# Editing a nanobody against a Chitinophagaceae ECF sigma factor

The target is an RNA polymerase sigma-70 factor of the ECF subfamily, from Chitinophagaceae.

Target sequence: MMSSNTMPACSLLLLQQVAGGDEPAFRQLFDTFADRIYGVAYAYTKSSHLSEEIVQDVFVKIWLKRASLPAVKSIADYIFIISRNRIINELRRLKTEKKYLQQLFSEETESLRSPESEYVLKETRSLVLHAIDHLPPRQREVYQLNQLQGLRLGEVAVQLGLSRNTVRNHLSRAIQSVREYLHGHADEQTLLFVMIFLALQ

Starting nanobody, numbered sequentially along the chain: QVQLQESGGGLVQAGGSLRLSCAASGSISSIDAMGWYRQAPGKQREFVAISIPFLRLYAGSVKGRFTISRDNAKNTVYLQMNSLEPEDTAVYYCNVHAGEVEYWGQGTQVTVSA

Modelled complex:
Amino acid sequence: MMSSNTMPACSLLLLQQVAGGDEPAFRQLFDTFADRIYGVAYAYTKSSHLSEEIVQDVFVKIWLKRASLPAVKSIADYIFIISRNRIINELRRLKTEKKYLQQLFSEETESLRSPESEYVLKETRSLVLHAIDHLPPRQREVYQLNQLQGLRLGEVAVQLGLSRNTVRNHLSRAIQSVREYLHGHADEQTLLFVMIFLALQ
Amino acid sequence: QVQLQESGGGLVQAGGSLRLSCAASGSISSIDAMGWYRQAPGKQREFVAISIPFLRLYAGSVKGRFTISRDNAKNTVYLQMNSLEPEDTAVYYCNVHAGEVEYWGQGTQVTVSA
């Protein structure tokens, strides 16, 4: 079912079109990911203005480096790295940063093929899998439908036979459980990575 | 192959406004981005603003005061600078990305007196 409803996975053709300067293709790439980046940015900055700025900055960087897009293994991973770096830089400006966030997110780590970037992606995937497995069954179910499959709360409620308020409560507790689990196994930087990674699925 | 002509710099009192323009000419197959950087005496060149298809980005220090705009028919980018402060004093450079090549203007001086 999910694969037959395949997102027009940012196909190699789309990436080649963007690399060649095709503006409609660039718009399609933007429309695919912009709202997801916005959502995470807003959750952490609590500012619509800053969140719009973060999205714009990410896509300016993508456009300027578009020649490299056909060579990336996963556009979602590529956008993850850029988004992570930009959100962290903004959080640093809001004086919510810690020293390790600045060091880890230096501009020197923006390379997609660097050993550091590959390590961050691998570690983030492992932690996401562990966090999801740790959720209580009903919370995991709600989290998967809403956060990973993109169903709206009302759609989740219908599918699970629950009231919308009950689904909202489960989702809130699931998000809290993921954060609490990771606080015991990861720092706040890694939690941010997990949230960005999940949003770009 | 691309030539950049900047104009609009000058001396202005704090609180005033200036509008910079930069026209690109020559063998232009496509322009990917147009933007502005600035360099104050003794400092490194810093980003000010950039325009790409449907998106615009500004440095935090100028946000809300400066506005970038583009006239694609004339291959010209503008920087409207309002509420100028002495800290905005710098040489302003036009920057154009075309065909994977980056072009720079010669710069125009902006001086904001207290």

All structures and binding effects here are computed predictions that would need testing at the bench.

## 1. Ser29Thr/Ala33Gly

Against the starting design, Ser29Thr/Ala33Gly in CDR1 is predicted to be strongly beneficial. Binder position 29 makes no lasting contact as either serine or threonine. Ala33 grazes the target's Leu64, a touch that glycine gives up, while the binder's Glu100 in CDR3 gains contact with the target's Ala67. Dropping a methyl group may let the loops settle better, but neither edit is tested alone. Both carry forward, and this variant becomes the reference.

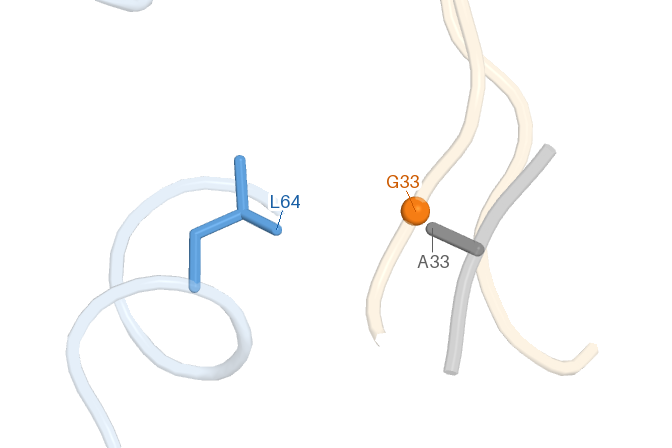
Ala33Gly beside the target's Leu64, with the old side chain in gray, the new in orange and target residues in blue. The close-ups each come from a single predicted structure, whose polar contacts are dashed; a bond that most other predictions lack is treated as absent in the text.

## 2. Asp32Leu/Leu55Met

The pair Asp32Leu/Leu55Met is predicted to be strongly deleterious. In CDR1, leucine keeps the backbone hydrogen bond to the target's Trp63 but has no charge to sustain Asp32's salt bridge with target Arg66. In CDR2, methionine meets the same target residues as Leu55: Phe26, Phe30 and Phe59. The binder's Glu100 also leaves target Ala67. The lost salt bridge is a plausible cost, though the edits cannot be separated.

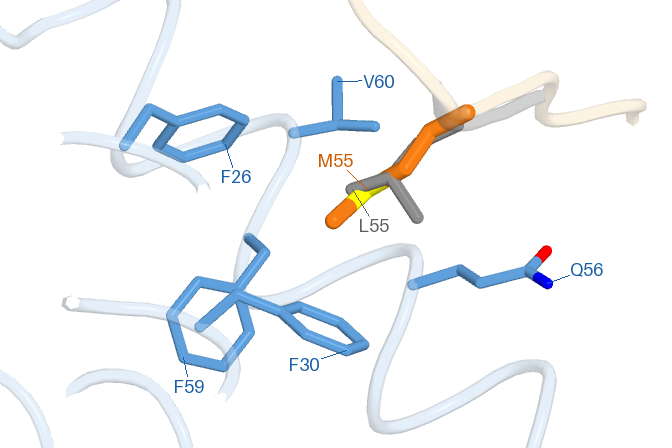
Leu55Met with the target's Phe26, Phe30 and Phe59.

## 3. His97Tyr/Glu100Asp

Changing CDR3 with His97Tyr/Glu100Asp has a deleterious predicted effect. Tyrosine preserves His97's contact with the target's Leu64 and adds target Phe105. Aspartate, one carbon shorter than glutamate, only brushes Leu64 and Ala67, where Glu100 rested against Ala67. The binder's framework residue Lys63 also loses contact with target Glu53. An added aromatic contact does not guarantee a better design.

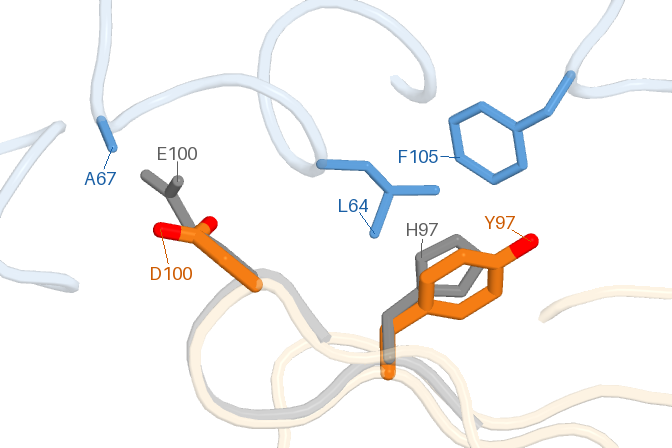
His97Tyr/Glu100Asp near the target's Leu64, Ala67 and Phe105.

## 4. Ile52Phe

On its own, Ile52Phe in CDR2 is predicted to be strongly deleterious. The reference's isoleucine nestles among the target's Phe26, Val60 and Trp63, whereas the variant cannot be placed reliably on the target. Both side chains are hydrophobic, so the likely problem is shape: a rigid ring may not fit a space that suits a compact, branched residue.

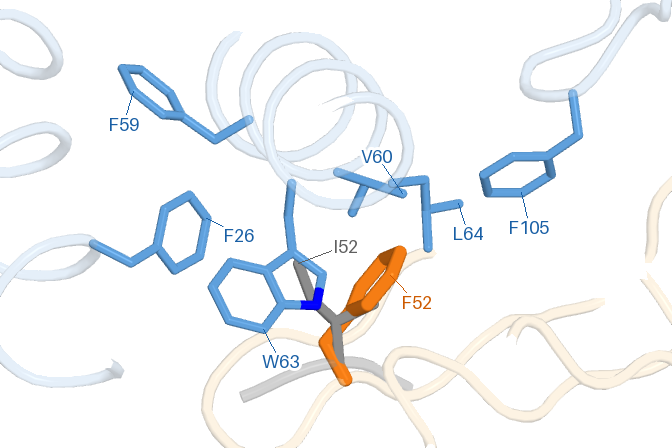
Ile52Phe laid onto the reference's pose, among the target's Phe26, Val60 and Trp63.

## 5. Leu57Phe/His97Tyr

For Leu57Phe/His97Tyr, the prediction is strongly deleterious. The binder's Leu57 in CDR2 lies against the target's Asp57, while phenylalanine lies against target Gln56 instead. Tyr97 touches target Leu64, as histidine did. The larger ring at binder position 57 offers these polar neighbors no charge or conventional hydrogen bond, but such modest contact changes do not explain the size of the drop.

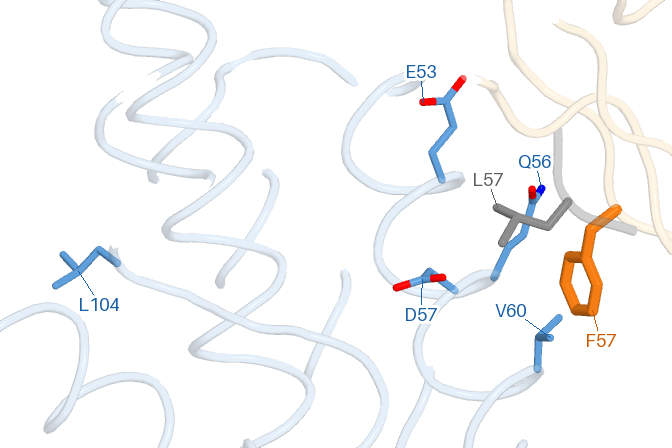
Leu57Phe near the target's Gln56 and Asp57.

## 6. Leu55Asp/Arg56Tyr

Leu55Asp/Arg56Tyr, a pair of neighboring CDR2 edits, is predicted to be strongly deleterious. In the reference, Leu55 sits against the target's Phe26, Phe30 and Phe59, and Arg56 only skims target Gln56. The variant has no dependable binding arrangement. Burying a carboxylate among aromatic rings is usually costly, which makes aspartate the likelier cause, though tyrosine may contribute.

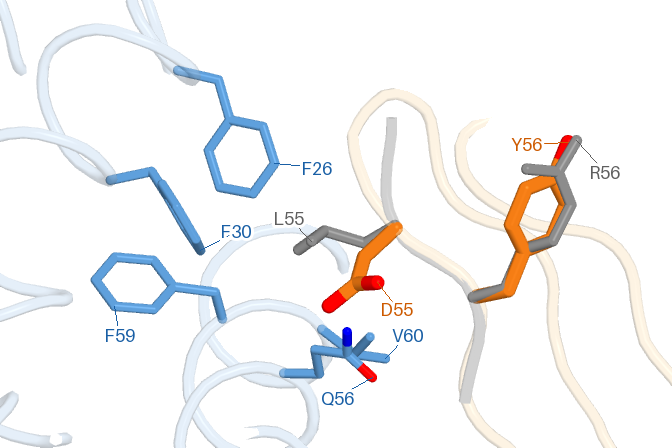
Leu55Asp/Arg56Tyr laid onto the reference's pose, beside the target's Phe26, Phe30, Gln56 and Phe59.

## 7. Gly33Leu

The single CDR1 edit Gly33Leu comes out as strongly deleterious in the prediction. Gly33 makes no persistent target contact, yet with leucine there the complex no longer takes a well-defined shape. A position without contacts can still matter: this one may have little room near the target's Leu64, or may need glycine's backbone freedom.

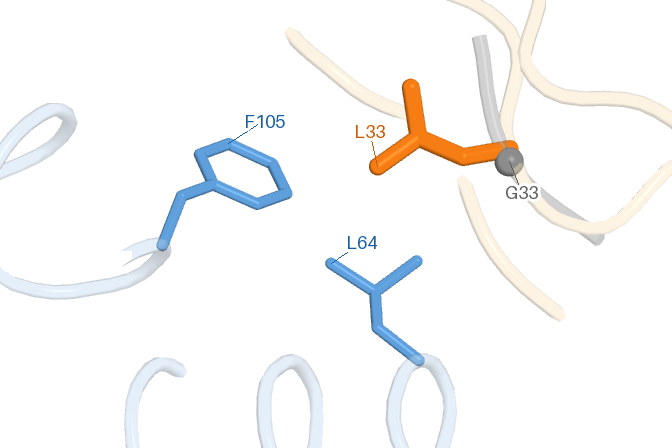
Gly33Leu near the target's Leu64 and Phe105.

## 8. Ile50Leu

Ile50Leu in CDR2 is predicted to be deleterious. Isoleucine rests on the target's Val60, while leucine only grazes Val60 and Leu64. The binder's Leu57 also loses target Asp57, and its Lys63 loses target Glu53. The two side chains differ only in where they branch, which seems enough, with these neighbors, to shift how the binder sits.

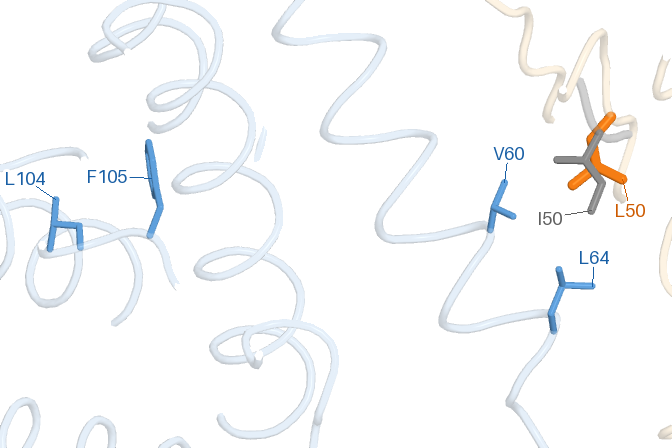
Ile50Leu beside the target's Val60 and Leu64.

## 9. Leu57Phe/Glu100Arg

Together, Leu57Phe/Glu100Arg give a deleterious predicted result. This time phenylalanine keeps leucine's contact with the target's Asp57 and extends to target Glu53 and Leu104. Arg100 stays against target Ala67 despite the charge reversal. The contacts give no clear reason for the decline, although a ring beside acidic side chains may be a poor match.

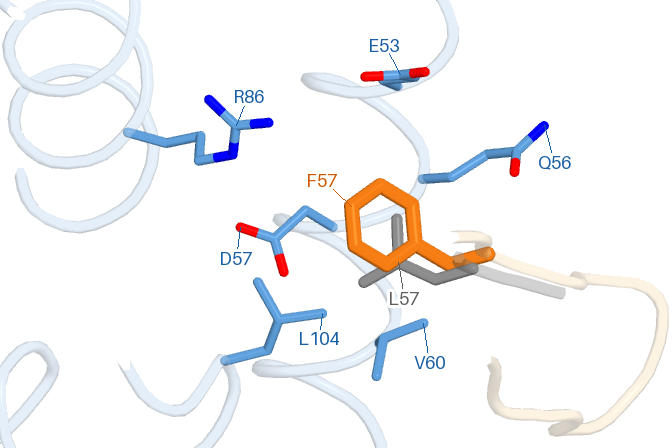
Leu57Phe with the target's Glu53, Asp57 and Leu104.

## 10. Ile50Leu/Leu57Ile

The CDR2 swap Ile50Leu/Leu57Ile is predicted to be about neutral. Leu50 now holds the contact with the target's Val60, and Ile57 trades target Asp57 for Gln56 and Val60. Elsewhere, the binder's Leu55 loses target Phe59, and its Lys63 loses both contact and salt bridge with target Glu53. Since Ile50Leu alone was deleterious, Ile57 appears to compensate, perhaps by sharing the packing around Val60. The reference stays as it is.

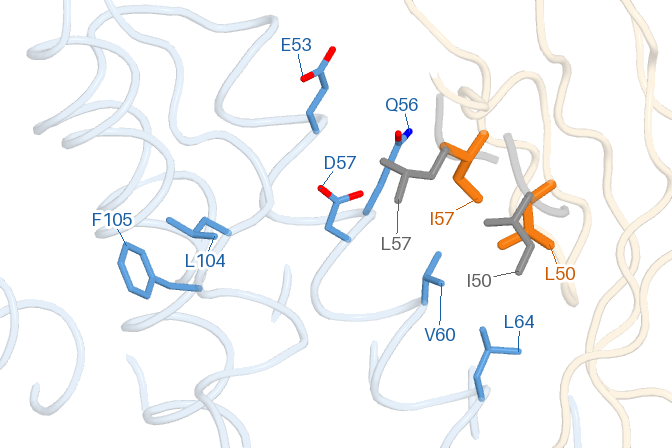
Ile50Leu/Leu57Ile around the target's Gln56, Asp57 and Val60.

## 11. Leu55His

A strongly deleterious effect is predicted for Leu55His. Leucine's contacts with the target's Phe26, Phe30 and Phe59 give way to a complex too uncertain to interpret. Histidine is aromatic, but its ring nitrogens need hydrogen-bond partners that phenylalanines supply poorly. As with aspartate in variant 6, a polar group seems ill suited to this oily patch.

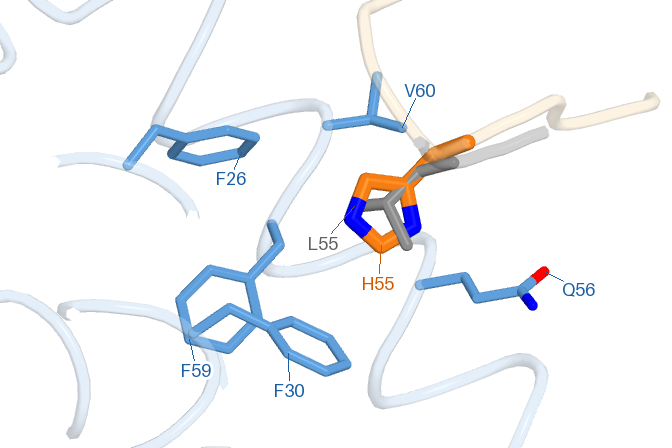
Leu55His beside the target's Phe26, Phe30 and Phe59.

## 12. Leu57Lys

Leu57Lys is predicted to be beneficial. Where leucine merely lay against the target's Asp57, lysine runs along target Gln56 and Asp57 and forms a salt bridge with Asp57. The binder's Lys63 switches its salt bridge from target Glu53 to Glu52, and its Leu55 loses target Phe59. A flexible, positively charged side chain probably suits this acidic stretch of helix better than a purely hydrophobic one. The edit joins Thr29 and Gly33 in the new reference.

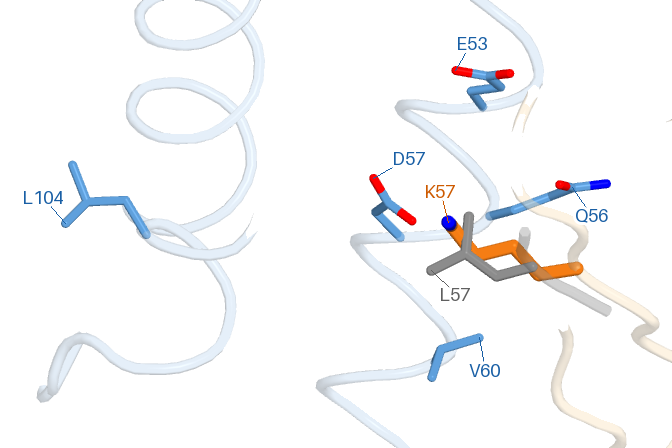
Leu57Lys with the target's Gln56 and Asp57.

## 13. Asp32Thr/Phe54Val

Against the updated reference, Asp32Thr/Phe54Val is predicted to be strongly deleterious. Thr32 keeps the backbone hydrogen bond to the target's Trp63 and touches Trp63 and Arg66, but the salt bridge is gone. In CDR2, valine meets target Phe26, Arg27 and Phe30 just as phenylalanine did, though with less surface to offer. The binder's Glu100 also loses its hydrogen bond to the backbone of target Ala67. Either edit could be responsible.

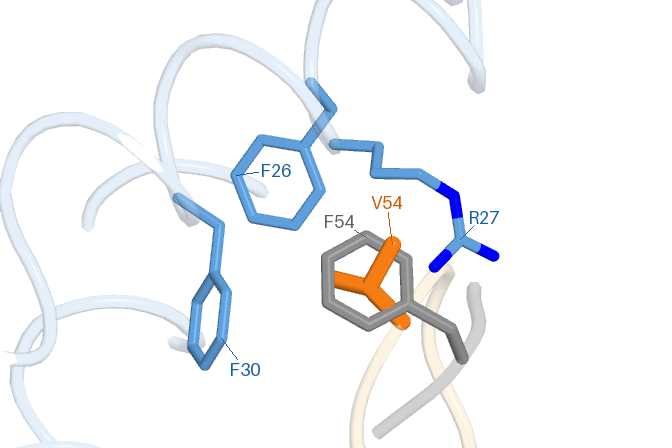
Phe54Val against the target's Phe26, Arg27 and Phe30.

## 14. Gly33Trp/His97Tyr

With Gly33Trp/His97Tyr, the predicted effect is strongly deleterious. In the current reference, Gly33 just brushes the target's Leu64 and His97 rests against it. Enlarging both leaves the binder without a credible placement. Tyr97 allowed a defined complex in variants 3 and 5, whereas Leu33 did not in variant 7, so crowding by tryptophan is the more likely explanation.

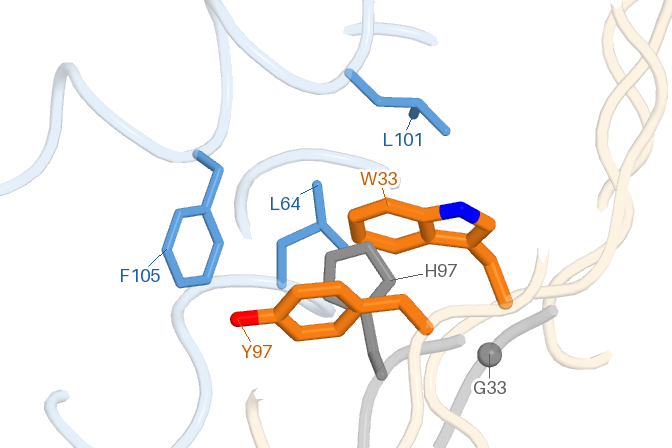
Gly33Trp/His97Tyr near the target's Leu64, Leu101 and Phe105.

## 15. Ile52Leu/Glu100Asp

Ile52Leu/Glu100Asp is predicted to be strongly deleterious. Leu52 keeps the target's Val60 and Trp63 but exchanges Phe26 for Leu64. Asp100 loses glutamate's hydrogen bond to the backbone of target Ala67 and only skims the stretch from Leu64 to Ser68. Other binder–target pairs also separate: Ile50 from Val60, Leu55 from Phe30, and Lys63 from its salt-bridge partner Glu52. These two conservative edits together seem to loosen much of the interface.

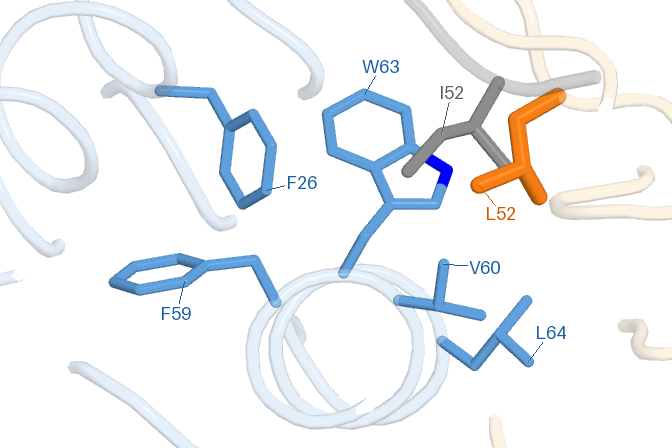
Ile52Leu among the target's Phe26, Val60, Trp63 and Leu64.

## 16. Ile52Asn/Phe54Trp

The prediction for Ile52Asn/Phe54Trp is strongly deleterious. In the reference, Ile52 contacts the target's Phe26, Val60 and Trp63, while Phe54 covers target Phe26, Arg27 and Phe30. The variant yields no trustworthy structure of the complex. Asparagine brings a polar amide to a hydrophobic site and tryptophan adds bulk nearby, so either could disrupt the fit.

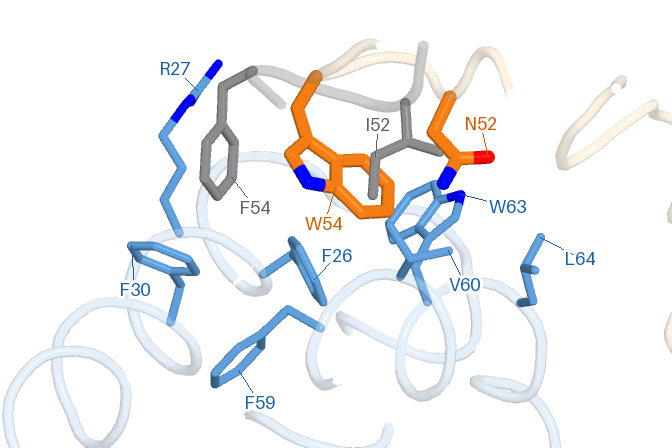
Ile52Asn/Phe54Trp near the target's Phe26, Arg27, Phe30, Val60 and Trp63.

## 17. Phe54Gln/Lys57Asn

Phe54Gln/Lys57Asn in CDR2 is predicted to be strongly deleterious. Gln54 hydrogen-bonds to the backbone of the target's Glu23 and still touches Arg27, but abandons Phe26 and Phe30. Asn57 stays against target Gln56 and replaces the salt bridge to target Asp57 with a hydrogen bond. The new hydrogen bonds apparently cannot repay the combined loss of aromatic packing and charge pairing.

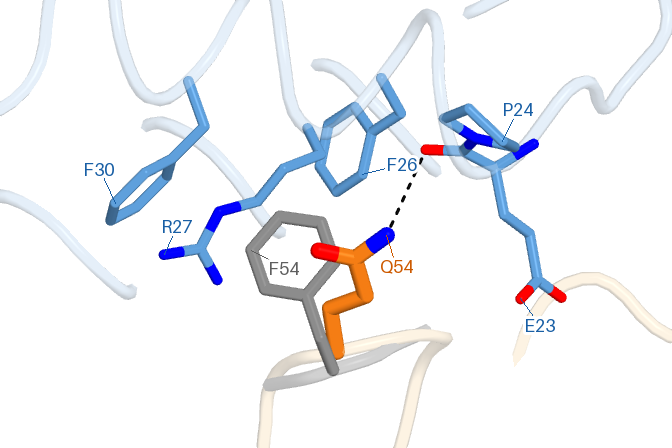
Phe54Gln with the target's Glu23, Phe26, Arg27 and Phe30.

## What the predictions favor

The best design overall is variant 12, carrying Ser29Thr/Ala33Gly/Leu57Lys. Relative to the start it is predicted to be strongly beneficial, with moderate confidence in the modelled interface.

Final nanobody: QVQLQESGGGLVQAGGSLRLSCAASGSITSIDGMGWYRQAPGKQREFVAISIPFLRKYAGSVKGRFTISRDNAKNTVYLQMNSLEPEDTAVYYCNVHAGEVEYWGQGTQVTVSA

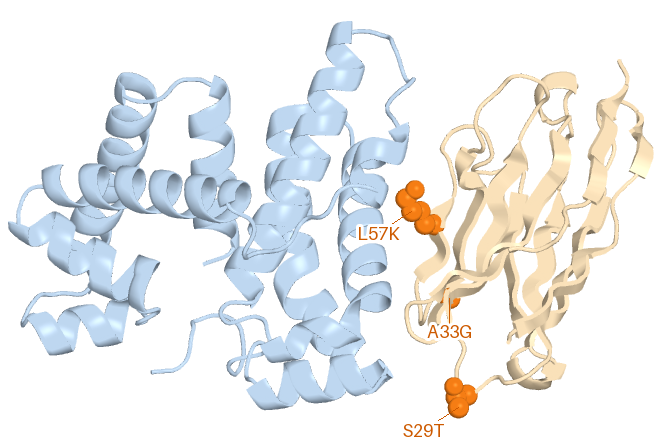
The whole final complex, with the target in pale blue, the binder in pale orange and side chains that differ from the start as orange spheres.

The predictions favor a closely fitted hydrophobic CDR2 against the target's helices. The binder's Ile50 covers target Val60, and Ile52 fits among Phe26, Val60 and Trp63. Binder Pro53 meets target Glu23 and Trp63, Phe54 spans Phe26, Arg27 and Phe30, and Leu55 rests on Phe30. Shape appears to matter as much as oiliness, since even leucine at binder position 50 is tolerated only alongside Ile57.

Around that core, the predictions favor complementary charges: binder Asp32 with target Arg66, binder Lys57 with target Asp57, and binder Lys63 with target Glu52. Asp32 also makes a backbone hydrogen bond to target Trp63. In CDR3, His97 lies against target Leu64, and Glu100 reaches the backbone of target Ala67. Binder position 33 does best small, with glycine paired with Thr29.

The clearest things to avoid in the binder are bulk at position 33, an aromatic ring at 52 and polar side chains at 55. Removing the charge at 32, replacing Phe54, shortening Glu100, and introducing Phe57 or Tyr97 also look unfavorable, though each was tried only alongside another edit.